# Designing a nanobody against a CopG-family protein

The target is a ribbon-helix-helix protein of the CopG family, from Corynebacterium.

Target sequence: MSSMRRPTKSKPITSAAQSMQRVPKQEVQLNVRITPEMKRDLRRLAADQDTTVTEILTELIRKHLANNLSN

The site lies on two helical stretches, E37 to Q49 and E55 to K63, joined by a loop containing D50 and T51. Greasy side chains (M38, L42, L45, I56 and L60) sit among charged ones such as D41, R44, E55, E59 and K63.

The binder is a 123-residue nanobody, numbered sequentially rather than by an antibody scheme.

Starting design: QVQLVESGGGLAKPGGSLRLSCVATGTSRSIISMGWYRQAPGKDRELVAEIILRSTINYADSVKGRFTISRDDAKNAVYLQMSDLKSEDTAVYYCNIDELRRRSGRLKIYDYWGQGTRVTVSS

Folding the sequences together gives this model.
């Protein structure tokens, strides 16, 4: 499906320059509900590995999507 | 580097019991999940039981109530207590571990598999 449907008057020509400049990724909230036990376990793993729950979940999600999507 | 050593397989009669053990070496405290899969001749490998993180446990419907998974964090070991064994439990059982590891500043998940231990249930 070829989509480029930006019918507004925005300036699309800067997208190539943004790619070459390595545009920083934006983060947004994802609100979910999980069991208290899973939350505790994630916090413990993050502390043990000197990282954050966000970073752990990001890698879990990335791996799942990579394994289960065409790309 | 990480090695999984399975043991405890063998021959059992229907209704009998076996306990599988899997000990991980070369790993750290960063294990995300530990589990057991099995593969019968001519069939696809299937999940039997898993522990995700420390306390989330899942079982295949076919073994629920008969098999119990547990882990020993001090030994980096996972166990499968199999009770009320049936002929359809005959398979090679594989230990699986997912480990969180930082590589080149980036956090990644790596999975490891044991060599398999054979369980045969026959009269």
């Amino acid at each position: 499906m070829s989509s480029m449907r930006r019918p507004t008057k925005s300036k699309p020509i800067t997208s190539a320059a943004q790619s070459m400049q390595r545009v920083p990724k934006q983060e947004v909230q994802l609100n979910v509900r999980i069991t208290p036990e899973m939350k505790r376990d994630l916090r413990r793993l993050a502390a043990d590995q000197d990282t954050t729950v966000t970073e752990i979940l990001t890698e879990l999600i990335r791996k799942h999507l990579a394994n289960n999507l065409s790309n | 580097q990480v090695q999984l050593v399975e043991s405890g397989g063998g021959l059992a009669k229907p209704g009998g019991s076996l306990r599988l053990s899997c000990v991980a070496t070369g790993t750290s405290r960063s294990i995300i999940s530990m589990g057991w899969y099995r593969q019968a001749p001519g069939k696809d490998r299937e999940l039997v039981a898993e522990i995700i993180l420390r306390s989330t446990i899942n079982y295949a419907d076919s073994v629920k109530g008969r098999f119990t998974i547990s882990r020993d964090d001090a030994k980096n070991a996972v166990y499968l207590q199999m009770s009320d064994l049936k002929s359809e439990d005959t398979a090679v059982y594989y230990c699986n571990i997912d480990e969180l590891r930082r590589r080149s500043g980036r956090l990644k998940i790596y999975d490891y598999w044991g060599q398999g231990t054979r369980v045969t249930v026959s009269s």

Its CDR1 loop meets the target's Q49 and L60, CDR2 sits around D41, and CDR3 reaches from L45 to K63. Every structure here is a computed model, and every binding outcome is a prediction drawn from those models. Each round alters the working design, meaning the best so far, and is compared with it.

## The CDR2 and CDR3 sides of the site

Round 1 changes R to V at position 54, in CDR2, and predicted affinity stays about level. The binder's R54 rests against the target's D41 and R44 and makes a backbone hydrogen bond to D41, but it also brings positive charge close to R44. Valine removes that repulsion while keeping only the packing on D41, so the benefit and the cost may cancel. The working design keeps R54.

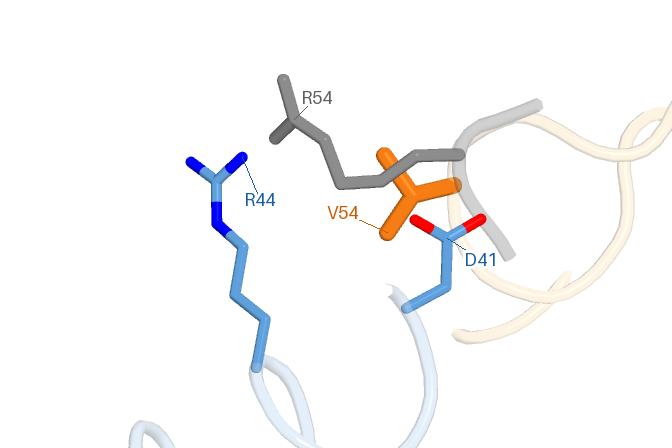
R to V at position 54, with the old side chain in gray, the new one in orange and the target's D41 and R44 in blue. Dashes in these pictures mark polar contacts in a single prediction; some don't hold up in repeat predictions, and the text doesn't count them.

Round 2 combines L to D at position 53, S to R at 55, L to G at 100 and I to R at 109. The predicted loss is large, and no reliable binding arrangement emerges. In the working design, L53 lies against the target's D41 and L42, S55 hydrogen-bonds to D41, L100 covers L45 and I56, and I109 meets E59, L60 and K63. Stripping out so much hydrophobic surface is a likely cause, though no single substitution can be blamed.

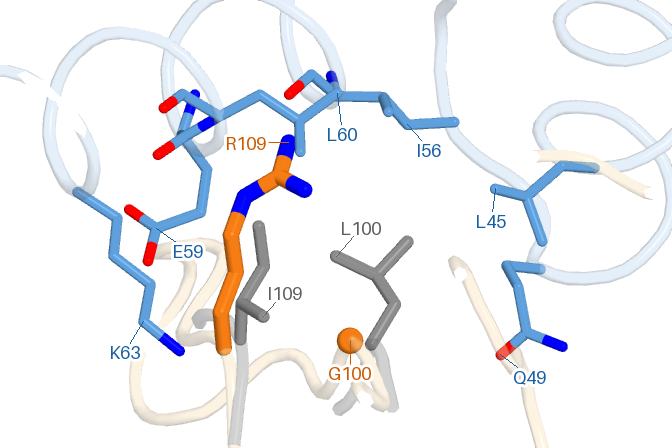
I to R at position 109 and L to G at 100, overlaid on the earlier pose with target residues L45, Q49, I56, E59, L60 and K63.

Round 3 tries K to L at position 108, in CDR3, with no real change in the modelled interface. The lysine sits near the target's similarly charged R62, while leucine only grazes E59 and R62. Relieving a repulsion at this edge seems to be worth little, and K108 stays.

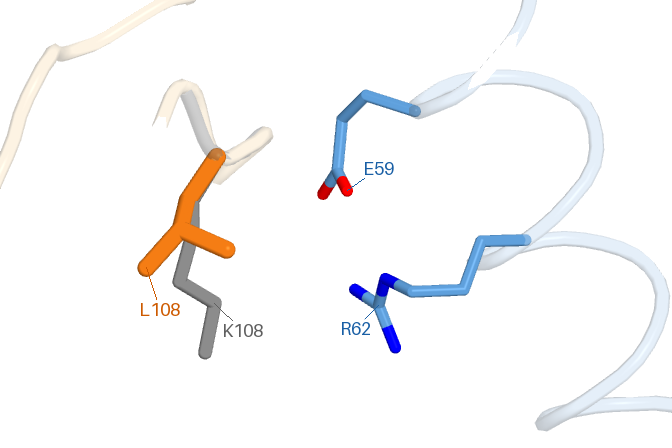
K to L at position 108, beside the target's E59 and R62.

Round 4 makes R to L at position 54, and predicted affinity rises. Like valine, leucine removes the positive charge near the target's R44 and lies against D41, but it also reaches L45. That extra hydrophobic contact may explain the difference between the two. Nearby, the binder's I32 picks up L45 as L100 loses it, and L53 trades D41 for M38. L54 joins the working design.

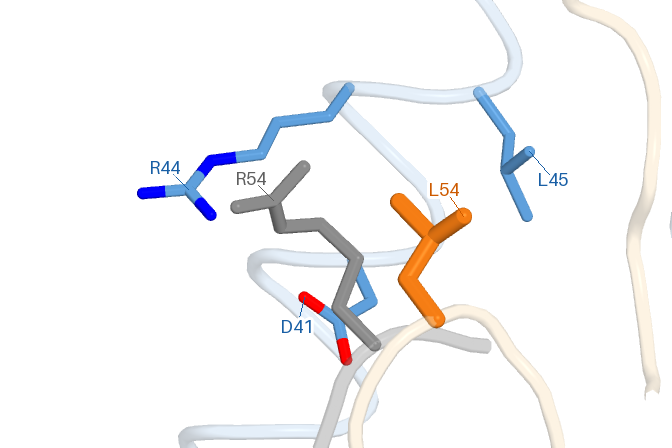
R to L at position 54, with the target's D41, R44 and L45.

## CDR1 and the rim of the interface

In round 5, R to K at position 101 leaves the prediction essentially unchanged. Neither side chain at this CDR3 position makes a lasting contact with the target, and the charge is the same. The substitution is not kept.

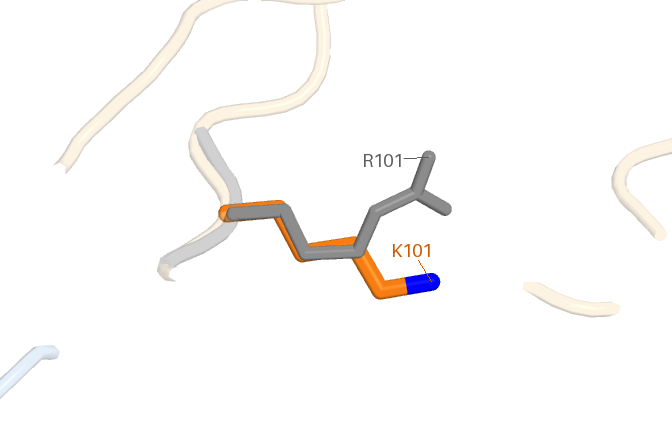
R to K at position 101, with no target residue near enough to draw.

Round 6 brings I to F at position 31, in CDR1, for a predicted binder of about equal quality. Both side chains merely brush the target's L45. Elsewhere, the binder's S30 gains a hydrogen bond to Q49 and L107 settles against T51, while D111 loses its salt bridge to K63. The working design stays as it is.

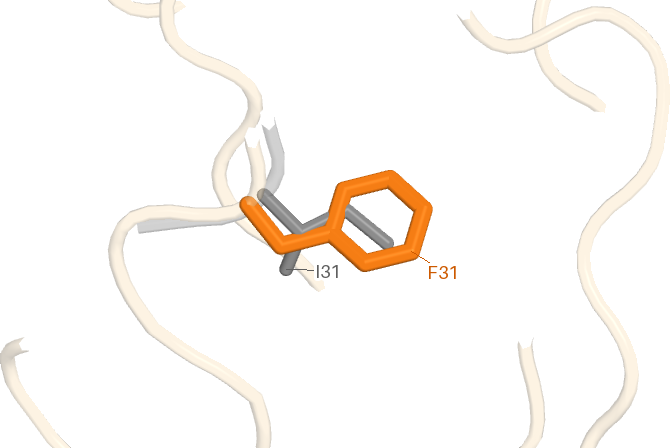
I to F at position 31, with no target residue within drawing range.

## Contacts along the two helices

Round 7 substitutes I to E at position 109, and the modelled interface deteriorates. Glutamate keeps isoleucine's packing on the target's E59, L60 and K63 and its backbone hydrogen bond to E59, and even adds one to K63. However, it puts a negative charge beside acidic E59 and greasy L60, which probably outweighs the new bond. The binder's R102 also loses a hydrogen bond to T51. I109 remains.

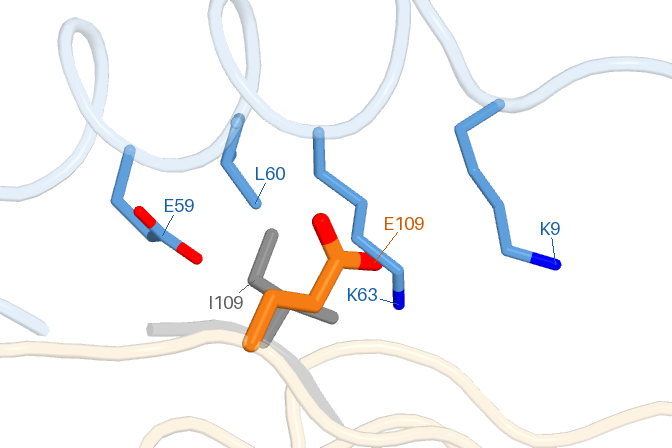
I to E at position 109, with the old binder overlaid on the new pose and the target's K9, E59, L60 and K63 shown.

Round 8 tests L to D at position 53 alone, giving a far poorer predicted binder. Here L53 nestles against the target's M38, L42 and L45, and with aspartate the model finds no convincing pose. Burying a carboxylate costs it its surrounding water, and this hydrophobic patch beside acidic D41 seems to offer nothing in return. This substitution could by itself have accounted for round 2.

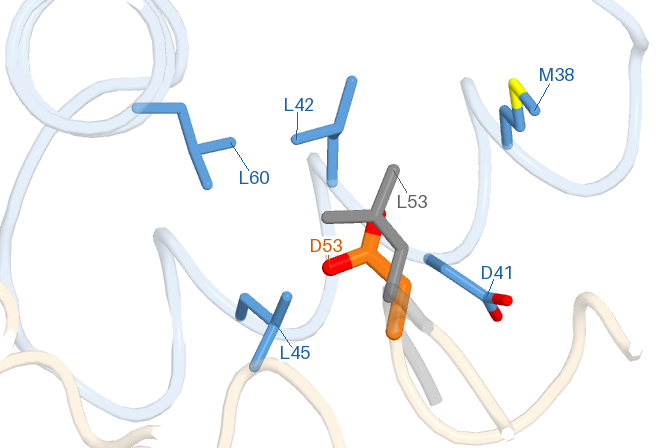
L to D at position 53, placed on the earlier pose among the target's M38, D41, L42, L45 and L60.

## Around Q49 and the connecting loop

Round 9 groups I to F at position 31, R to K at 101, R to N at 102 and R to S at 106. The modelled interface improves. The binder's R102 had a salt bridge to the target's E55 and a hydrogen bond to T51. N102 instead lies against Q49, bonds to it through its own backbone, and hydrogen-bonds to the backbone of Q49 and D50. A short amide is well suited to meeting exposed backbone at a helix end.

The binder's L100 now leans on L45 and Q49, and S30 bonds to Q49, though I109 loses its backbone bond to E59. F31 and K101 hardly reach the target and were neutral alone, and position 106 has no stable contact before or after. N102 is therefore a plausible source of the predicted gain, but it is never tested alone. All four substitutions are carried forward.

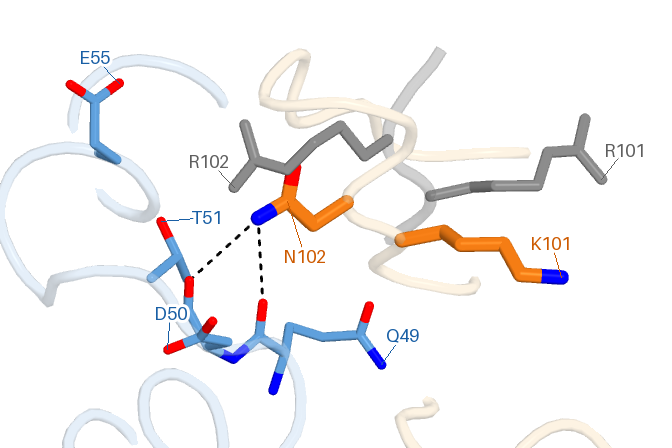
R to N at position 102 and R to K at 101, with the target's Q49, D50, T51 and E55.

Round 10 makes S to N at position 30, S to N at 55, D to S at 98 and N to W at 102. Predicted affinity falls sharply, leaving no trustworthy pose. The binder's D98 only skims the target's K63, but the others all form hydrogen bonds: S30 to Q49, S55 to R40 and D41, and N102 to Q49 and D50. Larger side chains may not fit these close polar contacts, although their effects cannot be separated. None is kept.

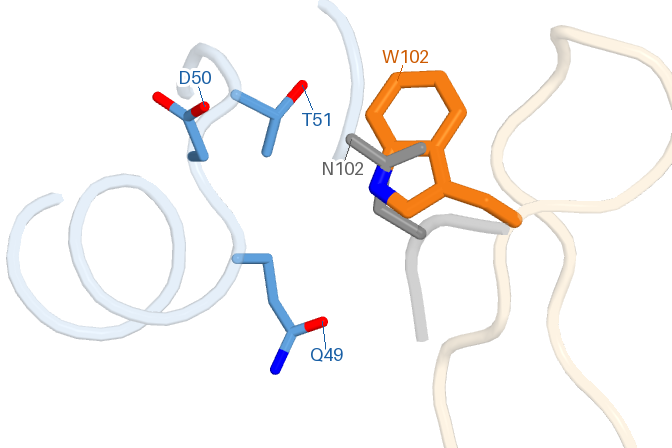
N to W at position 102, near the target's Q49, D50 and T51.

Round 11 swaps K to M at position 101, with neither a predicted gain nor a loss. Each side chain just grazes the target's Q49, so the charge here appears unimportant. K101 stays.

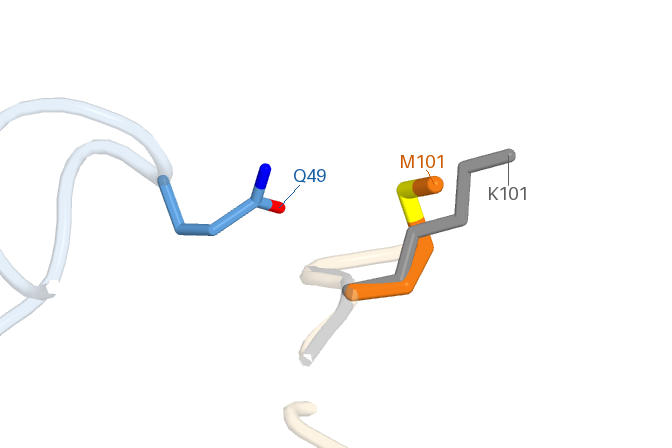
K to M at position 101, next to the target's Q49.

Round 12 introduces L to V at position 53, S to M at 55, N to H at 102 and I to L at 109. The variant is a much poorer predicted binder, with no dependable pose. Valine may be too short to replace L53 against the target's M38 and L42, and methionine lacks the hydroxyl that S55 offers R40 and D41. Histidine and leucine reshape the contacts at Q49 and L60, respectively. Any of these could contribute, and all are dropped.

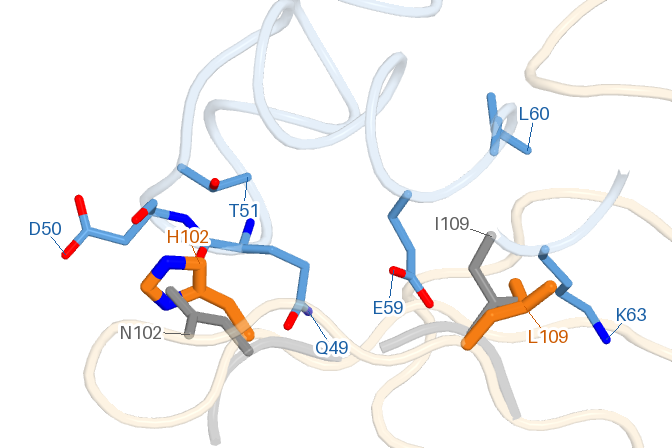
I to L at position 109 and N to H at 102, superimposed on the earlier pose with the target's Q49, D50, T51, E59, L60 and K63.

Round 13 pairs S to L at position 30 and L to I at 100 with K to R at 101 and L to P at 107, and the result is a predicted loss. L30 touches the target's D48 instead of bonding to Q49. I100 keeps I56 and gains a backbone bond to Q49, but stops packing on L45 and Q49. P107 retains E55 while giving up T51 and I56, and R101 remains peripheral. The binder's L53 also slips off L42. Thinner hydrophobic coverage may outweigh the new hydrogen bonds, which include R29 to the D48 backbone. The working design is unchanged.

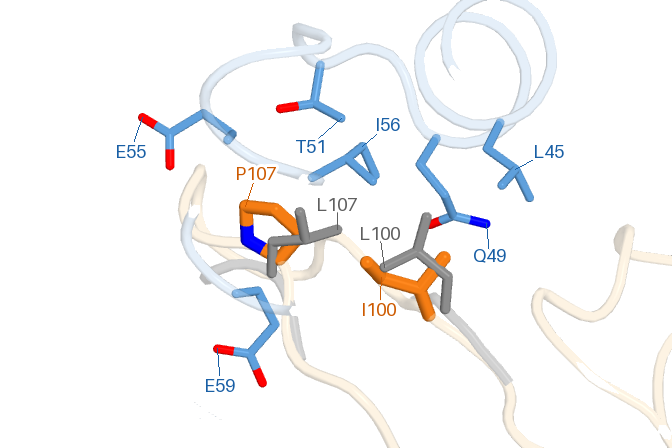
L to P at position 107 and L to I at 100, with the target's L45, Q49, T51, E55, I56 and E59.

## The hydrophobic patch and its borders

In round 14, L to W at position 53 sends predicted affinity steeply down. Leucine fits against the target's M38 and L42, whereas tryptophan yields no credible pose. Together with the aspartate result, this suggests that the spot demands the right size as well as a nonpolar side chain. L53 stays.

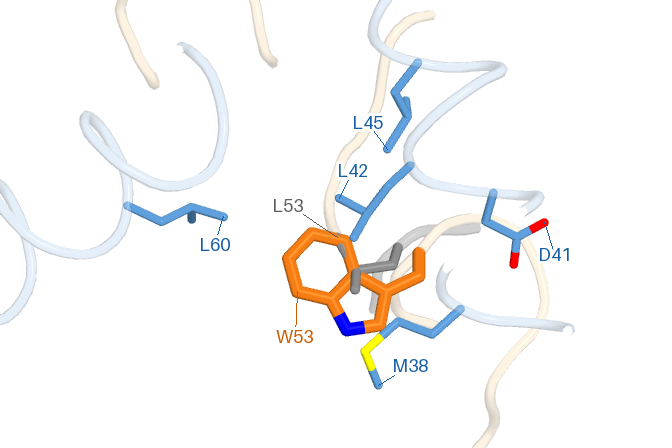
L to W at position 53, set on the earlier pose beside the target's M38, D41, L42, L45 and L60.

Round 15 tries K to S at position 101, and the prediction holds steady. Serine, like lysine, scarcely reaches the target's Q49. The binder's N102 loses its packing on Q49 and its bond to D50, while I109 regains its backbone bond to E59. K101 is retained, though arginine, methionine and serine all appear to serve about as well.

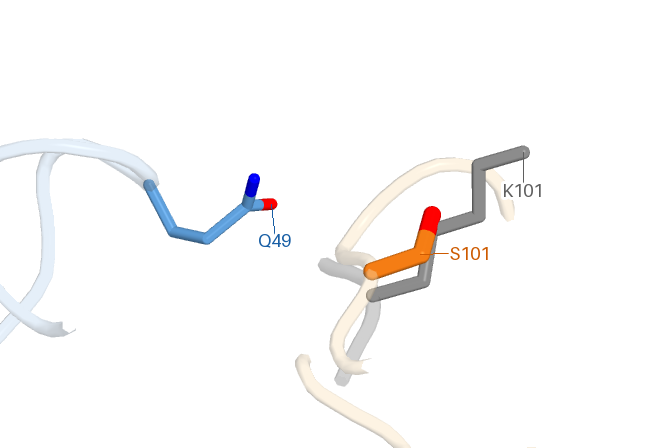
K to S at position 101 near the target's Q49, with the old binder overlaid on the new pose.

Round 16 changes R to L at position 29, L to Y at 53, L to Y at 54 and D to Y at 98. The modelled interface deteriorates badly, and no pose is well supported. The binder's R29 and D98 have little contact to lose, but L53 covers the target's M38 and L42, and L54 lies along D41, R44 and L45. Crowding by adjacent tyrosines would fit the tryptophan result, though this round cannot establish it. The set is discarded.

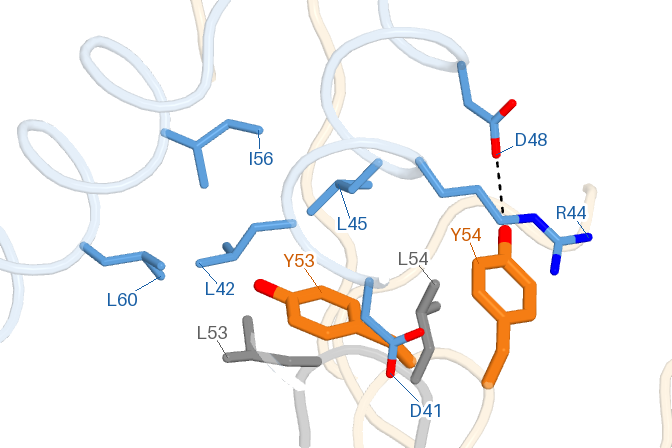
L to Y at positions 53 and 54, with the target's D41, L42, R44, L45, D48, I56 and L60.

Round 17 makes L to N at position 100, at a large predicted loss. The binder's L100 spans the target's L45, Q49 and I56, and with asparagine the model cannot place the binder reliably. The two side chains are similar in size, so polarity is the likely problem. L100 is kept.

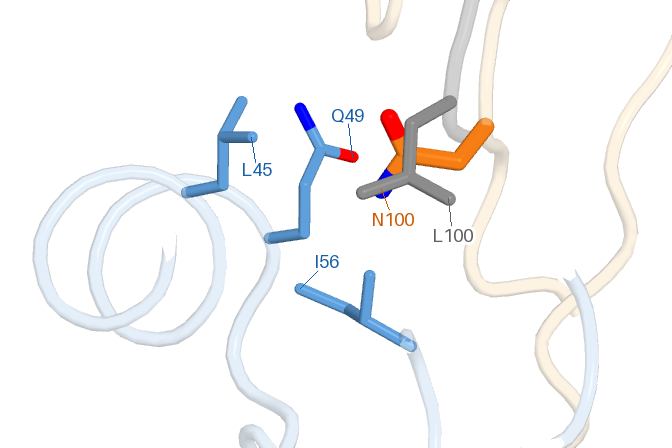
L to N at position 100, facing the target's L45, Q49 and I56.

With I to H at position 109 in round 18, predicted affinity falls. Isoleucine rests on the target's E59, L60 and K63, but histidine holds only K63. The binder's I32 also leaves L60 and S30 leaves Q49, and a new salt bridge from R29 to D48 apparently does not compensate. As with glutamate, a polar side chain seems a poor match beside L60, so I109 stays.

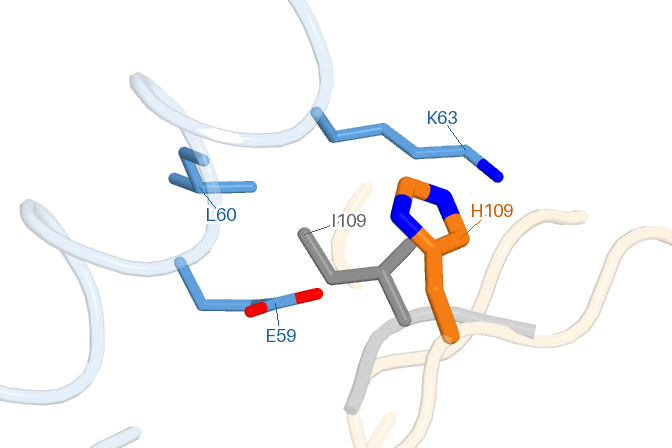
I to H at position 109, with the target's E59, L60 and K63.

Round 19 substitutes S to Y at position 33, in CDR1, and gives a better predicted binder. Neither side chain makes persistent contact with the target, so direct contacts do not explain the result. The binder's L53 does extend its packing to the target's D41 and L45, and L54 gains a backbone hydrogen bond to D41. Tyrosine may help by supporting the neighboring CDR2 loop. Y33 enters the working design.

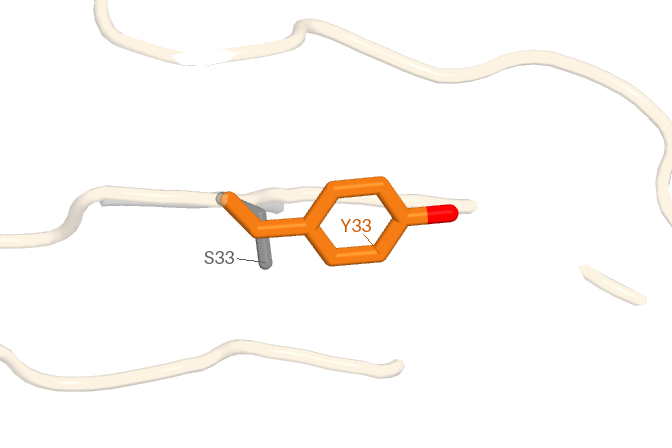
S to Y at position 33, with no target residue close enough to show.

## The whole interface

The best design overall comes from round 19. It carries I to F at position 31, S to Y at 33, R to L at 54, R to K at 101, R to N at 102 and R to S at 106. It is a far better predicted binder than the starting design, although confidence in its modelled interface is only moderate.

Final design: QVQLVESGGGLAKPGGSLRLSCVATGTSRSFIYMGWYRQAPGKDRELVAEIILLSTINYADSVKGRFTISRDDAKNAVYLQMSDLKSEDTAVYYCNIDELKNRSGSLKIYDYWGQGTRVTVSS

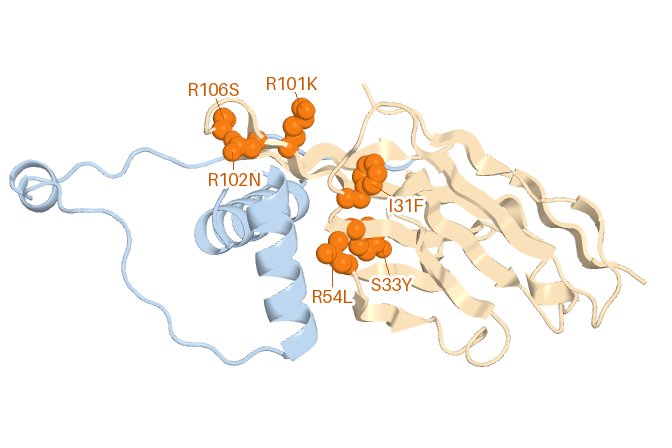
The final complex, with the target in pale blue, the binder in pale orange and side chains that differ from the start as orange spheres.

The predictions favor medium-sized aliphatic side chains over the target's hydrophobic patch. The binder's L53 covers M38, L42 and L45, L100 covers L45 and I56, and I109 meets L60, with I32 and L107 completing the surface. At position 54, they prefer leucine, which reaches L45 without bringing positive charge near R44.

Around that patch, the favored design uses small polar residues: S55 for the target's R40 and D41, S30 for Q49, and N102 for Q49 and the D50 backbone. Evidence for these is less direct, since they only change in groups. Tyrosine at position 33 is favored without touching the target, while positions 31, 101 and 108 tolerate the substitutions tried singly.

The predictions argue most clearly against charge or great bulk at position 53, and against polar side chains at 100 and 109. On this target, they favor keeping the hydrophobic fit intact over trading it for an extra hydrogen bond or salt bridge.